Designing a nanobody against ThiS

The last residue of ThiS is a glycine, which this small protein uses to carry sulfur for thiamine biosynthesis. Our target is ThiS from Carboxydocella, and the binder is a nanobody. All the structures and binding effects that follow are computed, and it would take experiments to confirm them.

The target sequence is: MVEILLNGQPTSIEAGTTIAALLASKNLNPQLVVVEVNREIIDRNRFAEVALNPGDQVEIVKFLGGG

The starting nanobody is: QVQLQESGGGLVQAGGSLRLSCAASGNTSSILIMGWYRQAPGKEREFVAGIAKTTTLFADSVKGRFTISRDNAKNTVYLQMNSLKPEDTAVYYCAALERLTKRQYWGQGTQVTVSS

Modelled complex:
Amino acid sequence: MVEILLNGQPTSIEAGTTIAALLASKNLNPQLVVVEVNREIIDRNRFAEVALNPGDQVEIVKFLGGG
Amino acid sequence: QVQLQESGGGLVQAGGSLRLSCAASGNTSSILIMGWYRQAPGKEREFVAGIAKTTTLFADSVKGRFTISRDNAKNTVYLQMNSLKPEDTAVYYCAALERLTKRQYWGQGTQVTVSS
């Protein structure tokens, strides 16, 4: 298990967890979110390839959720 | 603070095209997402499209008909609306979401009217 900062909250995840796996674990549709890792926006086509590291600052932003 | 100014609205016949612009000024480096909402008379404001860097987001009702792009040098976002239908008639509002505060900024709106 490794710790990341997810939307400002310390969160434990399995080592090697990708952005795609994280989104799936939260029941989030990758077509409806913007994901930043360490202030870099990660393109949706890279979600399955980018693994999260200990201490990563991850922001998942749902622009459609304004309501 | 961020100010948003829409332009490009107007009257267009069904099947036609229209391009909206939204120019951002002020502290624009803090903006994560820019995009568009619309509100038809008697209805709630609804999401249309958004852009963050190269990632784009669209409401299902406009997918395949609308595109969105950004000119970073001008801090301007464009909404290209093709194959317009009368149900696309609404006031279109530009919106911006700040990265850290999650504060949303809104433009004044621009009217789009699609006639049959």
């Amino acid at each position: 298990m490794v710790e990341i900062l997810l939307n400002g909250q310390p969160t434990s995840i399995e080592a090697g967890t990708t952005i795609a796996a994280l989104l799936a674990s939260k029941n989030l549709n990758p077509q409806l979110v913007v994901v930043e890792v360490n202030r870099e926006i990660i393109d949706r086509n890279r979600f399955a390839e980018v693994a999260l590291n200990p201490g990563d600052q991850v922001e998942i932003v749902k622009f459609l959720g304004g309501g | 603070q961020v100010q948003l100014q829409e332009s490009g609205g107007g009257l267009v016949q069904a099947g036609g095209s229209l391009r909206l612009s939204c120019a951002a000024s002020g502290n624009t480096s803090s903006i994560l997402i820019m995009g568009w909402y619309r509100q038809a008379p008697g209805k709630e404001r609804e999401f249309v499209a958004g852009i963050a860097k190269t990632t784009t987001l669209f409401a299902d009702s406009v997918k395949g008909r609308f595109t969105i792009s950004r000119d970073n040098a001008k801090n301007t976002v464009y909404l290209q609306m093709n194959s317009l239908k009368p149900e696309d008639t609404a006031v279109y509002y530009c919106a911006a979401l700040e990265r850290l505060t999650k504060r949303q900024y809104w433009g004044q709106g621009t009217q789009v009217t699609v006639s049959s």

Residues are numbered sequentially along each chain, without an antibody numbering scheme. Each round is compared with the parent sequence, meaning the best design so far. At the outset, the nanobody cannot be placed on the target with confidence.

Round 1 combines G35R in CDR1 with G50L in CDR2, and the variant ranks worse. Neither version docks reliably, so contacts offer no explanation. Large side chains may crowd the space these glycines leave open, but we cannot assign the loss to either one.

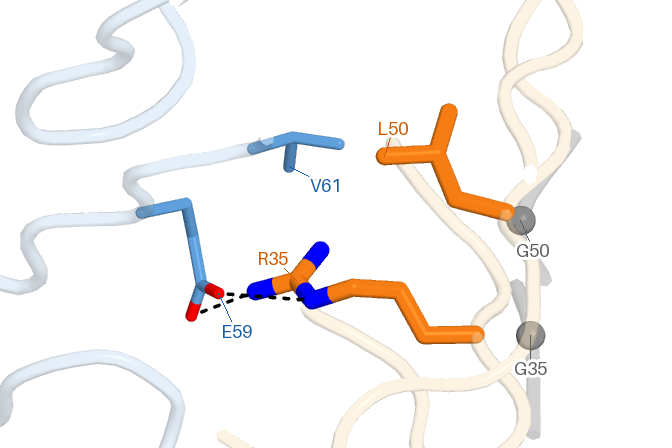
G35R and G50L near target E59 and V61, with the old binder laid onto the new pose, old side chains in gray, new ones in orange and target residues in blue. Each close-up shows one of several predicted models, with close polar atoms joined by dashes; a bond that most other predictions lack is treated as absent in the text.

In round 2, T55L in CDR2 and L100E in CDR3 leave the ranking about the same. One loop gains a hydrophobic side chain and the other a negative charge, yet the binding mode remains uncertain.

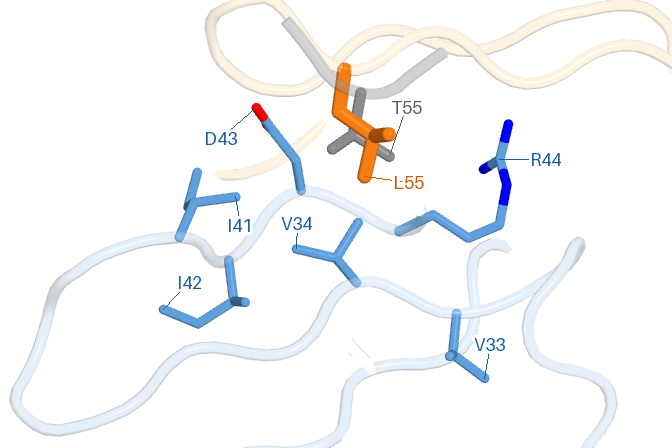
T55L beside target V33, V34 and I41 through R44.

Round 3 tries L57F in CDR2, and the predicted effect is neutral. An aromatic ring in place of leucine does not give the nanobody a defined position on ThiS.

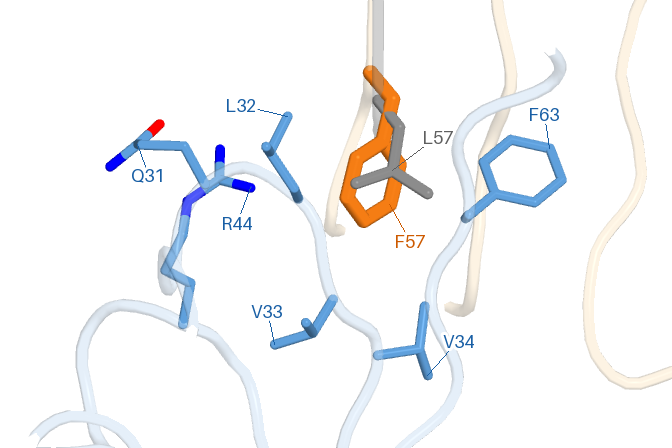
L57F with target Q31 through V34, R44 and F63.

With M34F in CDR1, round 4 leaves predicted affinity essentially unchanged. This position usually faces into the nanobody's core, and there is still no dependable interface to inspect.

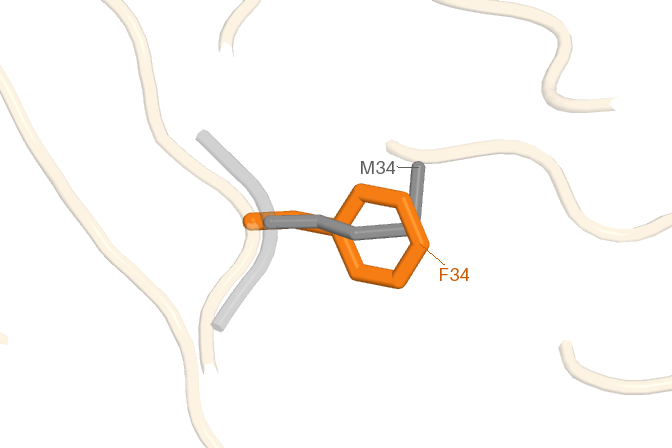
M34F, with no target residue close enough to be drawn.

Round 5 makes the CDR2 replacement K53R, which ranks about level with the parent sequence. The positive charge is preserved, and the docking stays unresolved.

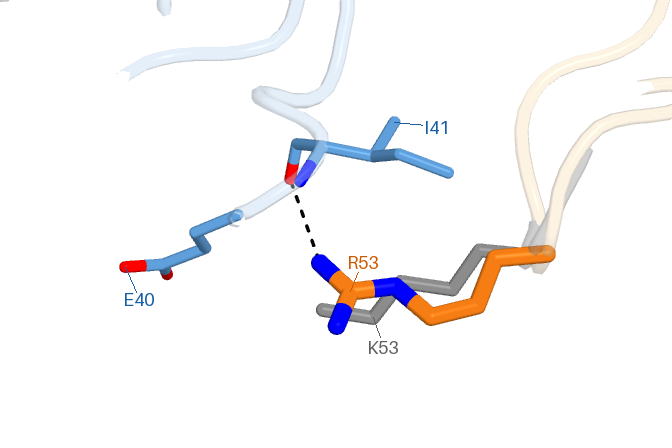
K53R near target E40 and I41.

L32I in the nanobody's CDR1, the replacement in round 6, is computed to be neutral. It moves a branch within a hydrophobic side chain without settling the pose. We continue with the starting sequence.

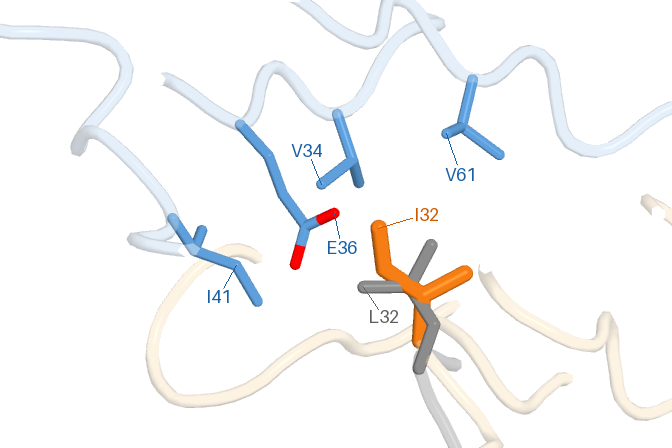
Binder replacement L32I among target V34, E36, I41 and V61.

Round 7 pairs T55L with K102R in CDR3, and predicted affinity increases. A credible pose now emerges. Binder R102 forms a salt bridge with target E59, hydrogen-bonds to N7 and the backbone of I60, and rests against V61. Binder L55 only grazes target I41 through R44 and F63. Arginine's broad guanidinium group can reach several polar partners at once, which may help to fix the orientation. Neither replacement is tested alone, however, so the credit belongs to the pair, and both enter the parent sequence.

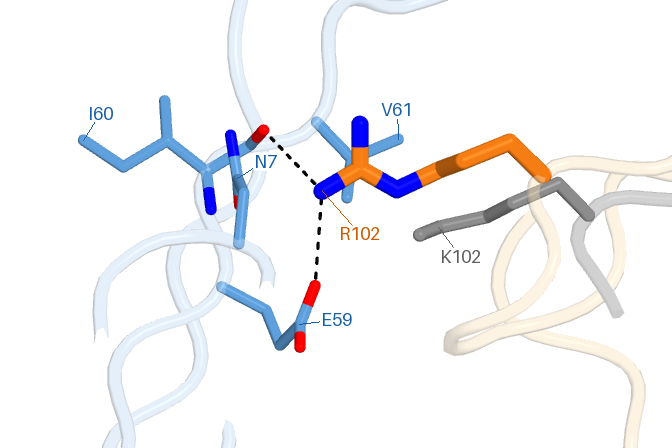
K102R with target N7, E59, I60 and V61.

Round 8 introduces Q104F in CDR3, with no appreciable change in rank. Glutamine and phenylalanine both lie against target L64, near the tail. The ring apparently adds little to an existing contact, and Q104 stays.

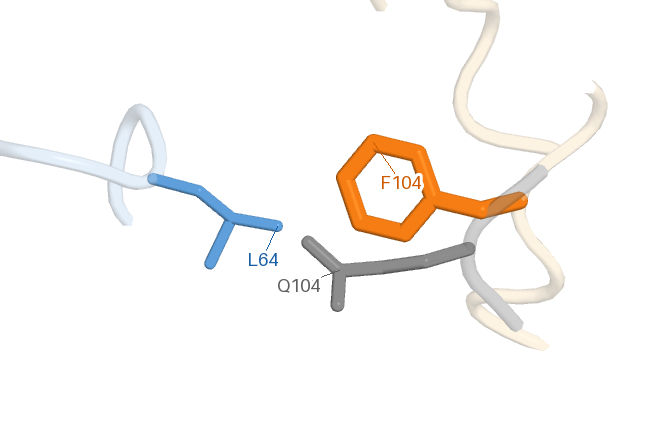
Q104F next to target L64.

For L57F with R102I, in round 9, the predicted effect is negative. In the parent sequence, binder L57 nestles against target L32 and F63, while R102 makes its polar contacts. The variant has no reliable pose. Isoleucine cannot supply arginine's side-chain bonds, but the ring at 57 could also fit poorly. Its neutral result in round 3 came before there was a defined interface to disturb.

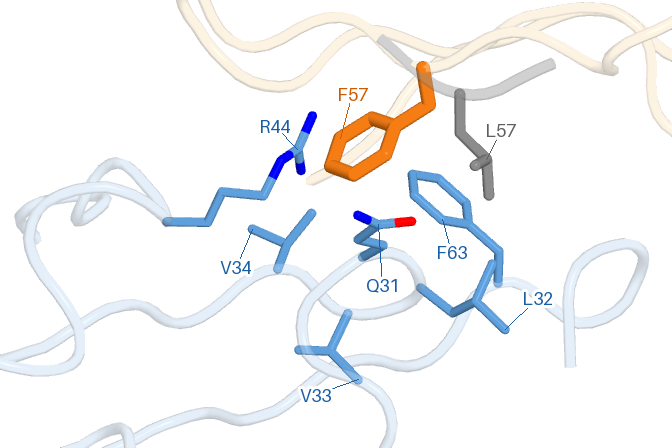
L57F beside target L32, V34, R44 and F63.

Round 10 brings together A52W in CDR2 and Q104W, and the design ranks worse. Binder A52 sits against target V34 and Q104 against L64, but with the tryptophans the docking becomes uncertain. Since position 104 accepts phenylalanine, crowding at the small alanine's site is a reasonable suspicion, though an untested one.

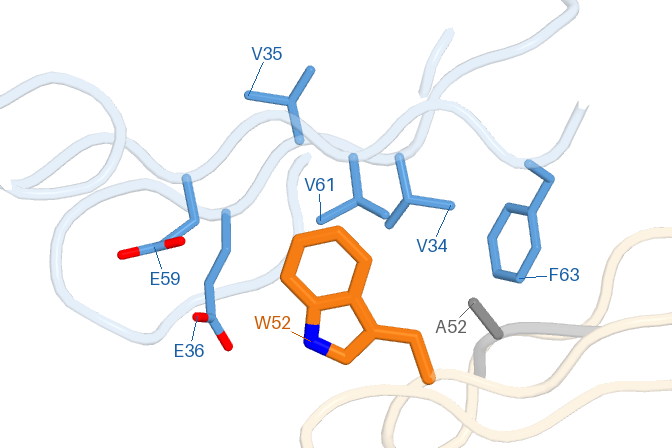
A52W amid target V34, E36, E59, V61 and F63.

The round 11 pair, A52G and R102L, is computed to be unfavorable. Glycine removes the methyl group that meets target V34, and leucine removes the charged group that engages E59. Again the nanobody cannot be placed reliably. Both hydrophobic replacements of R102 have fared poorly, but each comes with a second change that could be responsible.

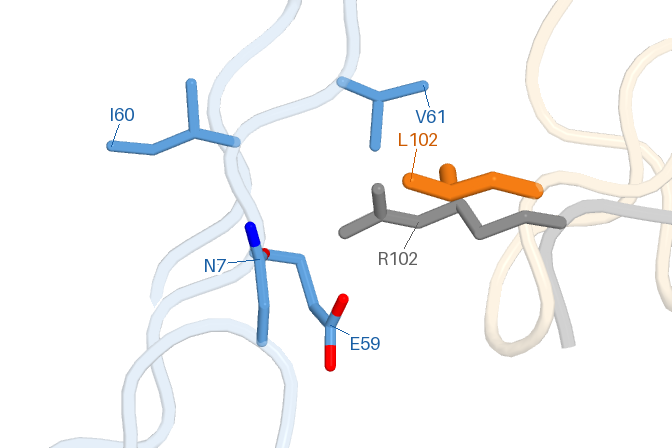
R102L near target N7, E59, I60 and V61, with the variant laid onto the earlier design's pose.

Round 12 makes L97T and Q104M, both in CDR3, and the variant ranks better. The smaller T97 only brushes target V61, where leucine made fuller contact, and M104 lies against target G65 instead of L64. Elsewhere, binder Y37 loses its contact with target L64, and R102 gives up its hydrogen bonds to N7 and I60 while settling against N7. These contacts do not readily explain the gain, although a flexible methionine may suit the glycine-rich tail. Both replacements are carried forward.

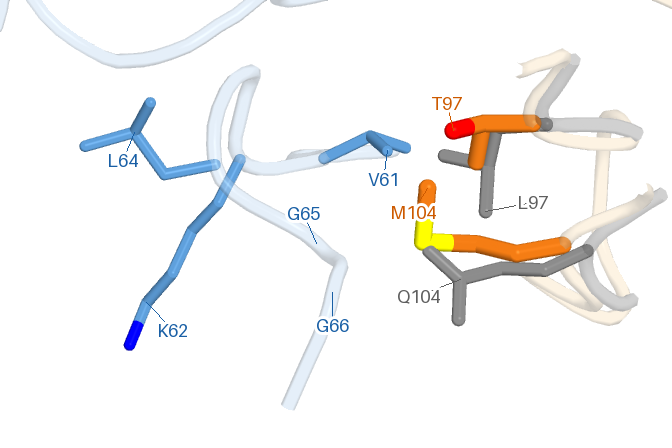
Q104M and L97T with target V61, K62, L64, G65 and G66.

In round 13, L100T in CDR3 produces a large increase in predicted affinity. Leucine simply leans on target E59. Threonine hydrogen-bonds to that residue through both side chain and backbone, and also fits against target N7. A small hydroxyl-bearing side chain plausibly makes a better neighbor for a carboxylate than a hydrocarbon does.

The surrounding interface adjusts as well. Binder T97 closes in on target V61, and R99 comes against E59. Binder L32 loses contact with target E36, binder K53 leaves I41, and the salt bridge between R102 and E59 disappears, so the improved design does not depend on that bridge. T100 joins the parent sequence.

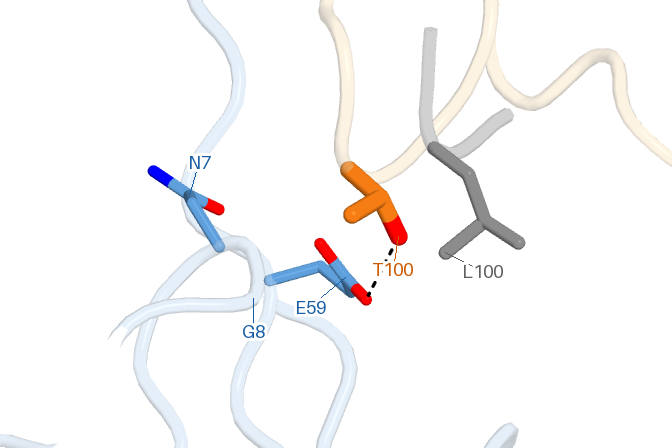
L100T beside target N7, G8 and E59.

Round 14 tests T100N, which ranks far worse. Asparagine keeps the backbone hydrogen bond to target E59 but loses the side-chain bond and the contact with N7. Polarity alone is therefore insufficient. The likely advantage of threonine is its geometry, with a hydroxyl and a methyl group held close to the backbone.

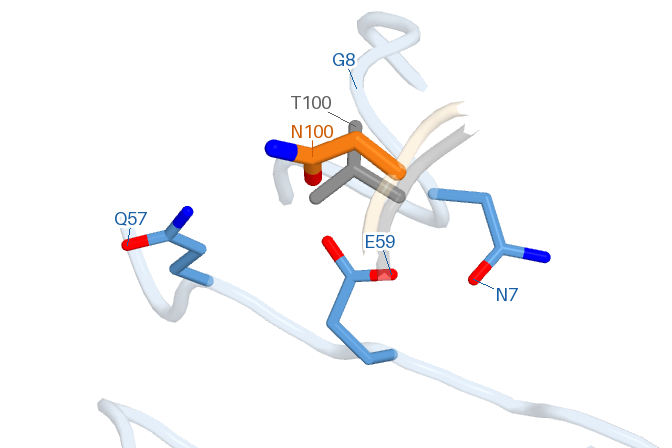
T100N with target N7, G8, Q57 and E59.

With L57V and R99F in round 15, predicted affinity decreases sharply. In the parent sequence, binder R99 in CDR3 forms a salt bridge with target E36 and lies against E59 and R39, despite sharing a charge with the latter. Phenylalanine cannot make that bridge, and the shorter valine may fail to reach target L32 and F63. The variant lacks a trustworthy pose, and either change could be the cause.

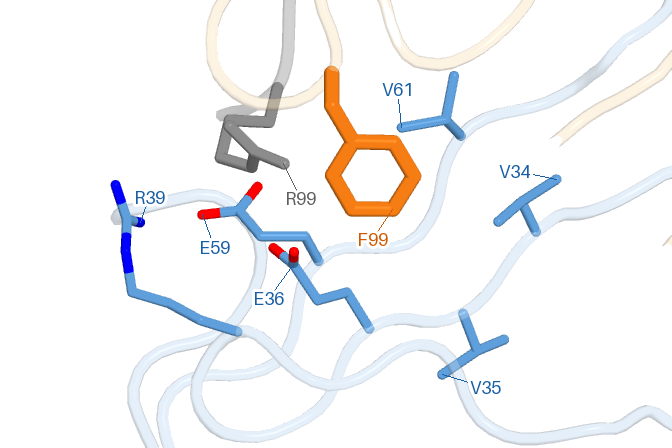
R99F among target V34, E36, R39, E59 and V61.

Round 16 combines L32W and R99K on the nanobody, and the predicted effect is strongly negative. Binder L32 fits against target V34, I41 and V61, where tryptophan may be too bulky. Lysine preserves the charge at 99 but lacks arginine's flat, hydrogen-bonding end. The pose is no longer dependable, and we cannot separate these explanations.

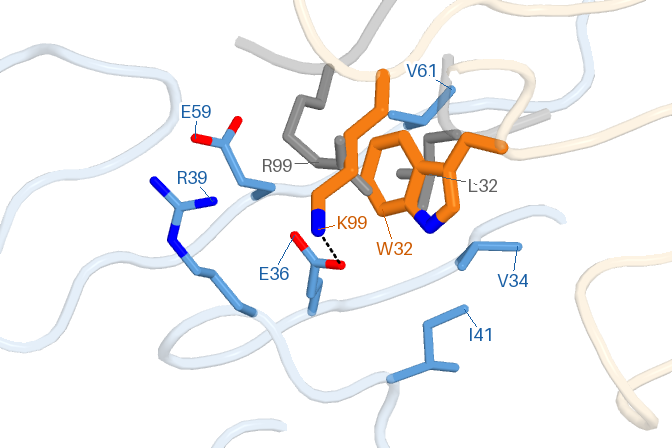
Binder replacements L32W and R99K with target V34, E36, R39, I41, E59 and V61.

The best design is the one from round 13, carrying T55L, L97T, L100T, K102R and Q104M. It ranks far better than the starting nanobody, and its interface is predicted with confidence.

Its sequence is: QVQLQESGGGLVQAGGSLRLSCAASGNTSSILIMGWYRQAPGKEREFVAGIAKTLTLFADSVKGRFTISRDNAKNTVYLQMNSLKPEDTAVYYCAATERTTRRMYWGQGTQVTVSS

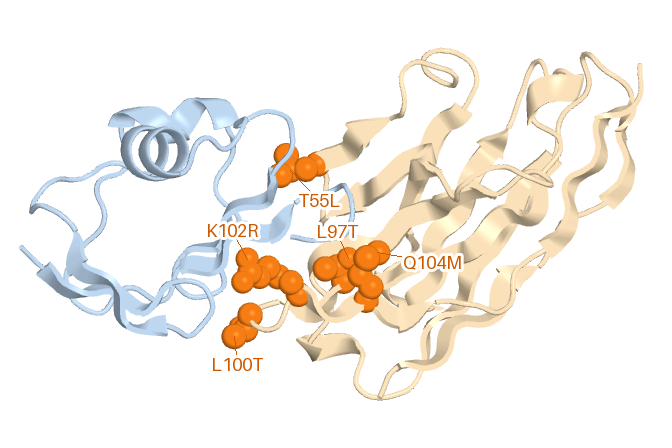
The final complex, with the target in pale blue, the binder in pale orange and the side chains that differ from the start as orange spheres.

What does ThiS want from a binder? The predictions favor modestly sized nonpolar side chains over the patch formed by target L32, V34, I41, V61 and F63. Binder L32, I33, A52, L55 and L57 cover this surface, with T97 also meeting V61. Along the target's tail, binder F47 rests on L64, M104 lies against G65, and Y37 hydrogen-bonds to the G65 backbone.

At the polar edge, the predictions favor precise partners. The clearest case is threonine at binder position 100, which bonds to target E59 and fits against N7. Arginine at 99 pairs with target E36, while arginine at 102 lies along N7 and V61 and hydrogen-bonds to the backbone of the terminal G67.

The predictions argue against leucine or asparagine at binder position 100. More tentatively, because the evidence comes from paired replacements, they discourage giving up either arginine, putting tryptophan at 32 or 52, trimming the side chains at 52 or 57, and enlarging the glycines at 35 and 50.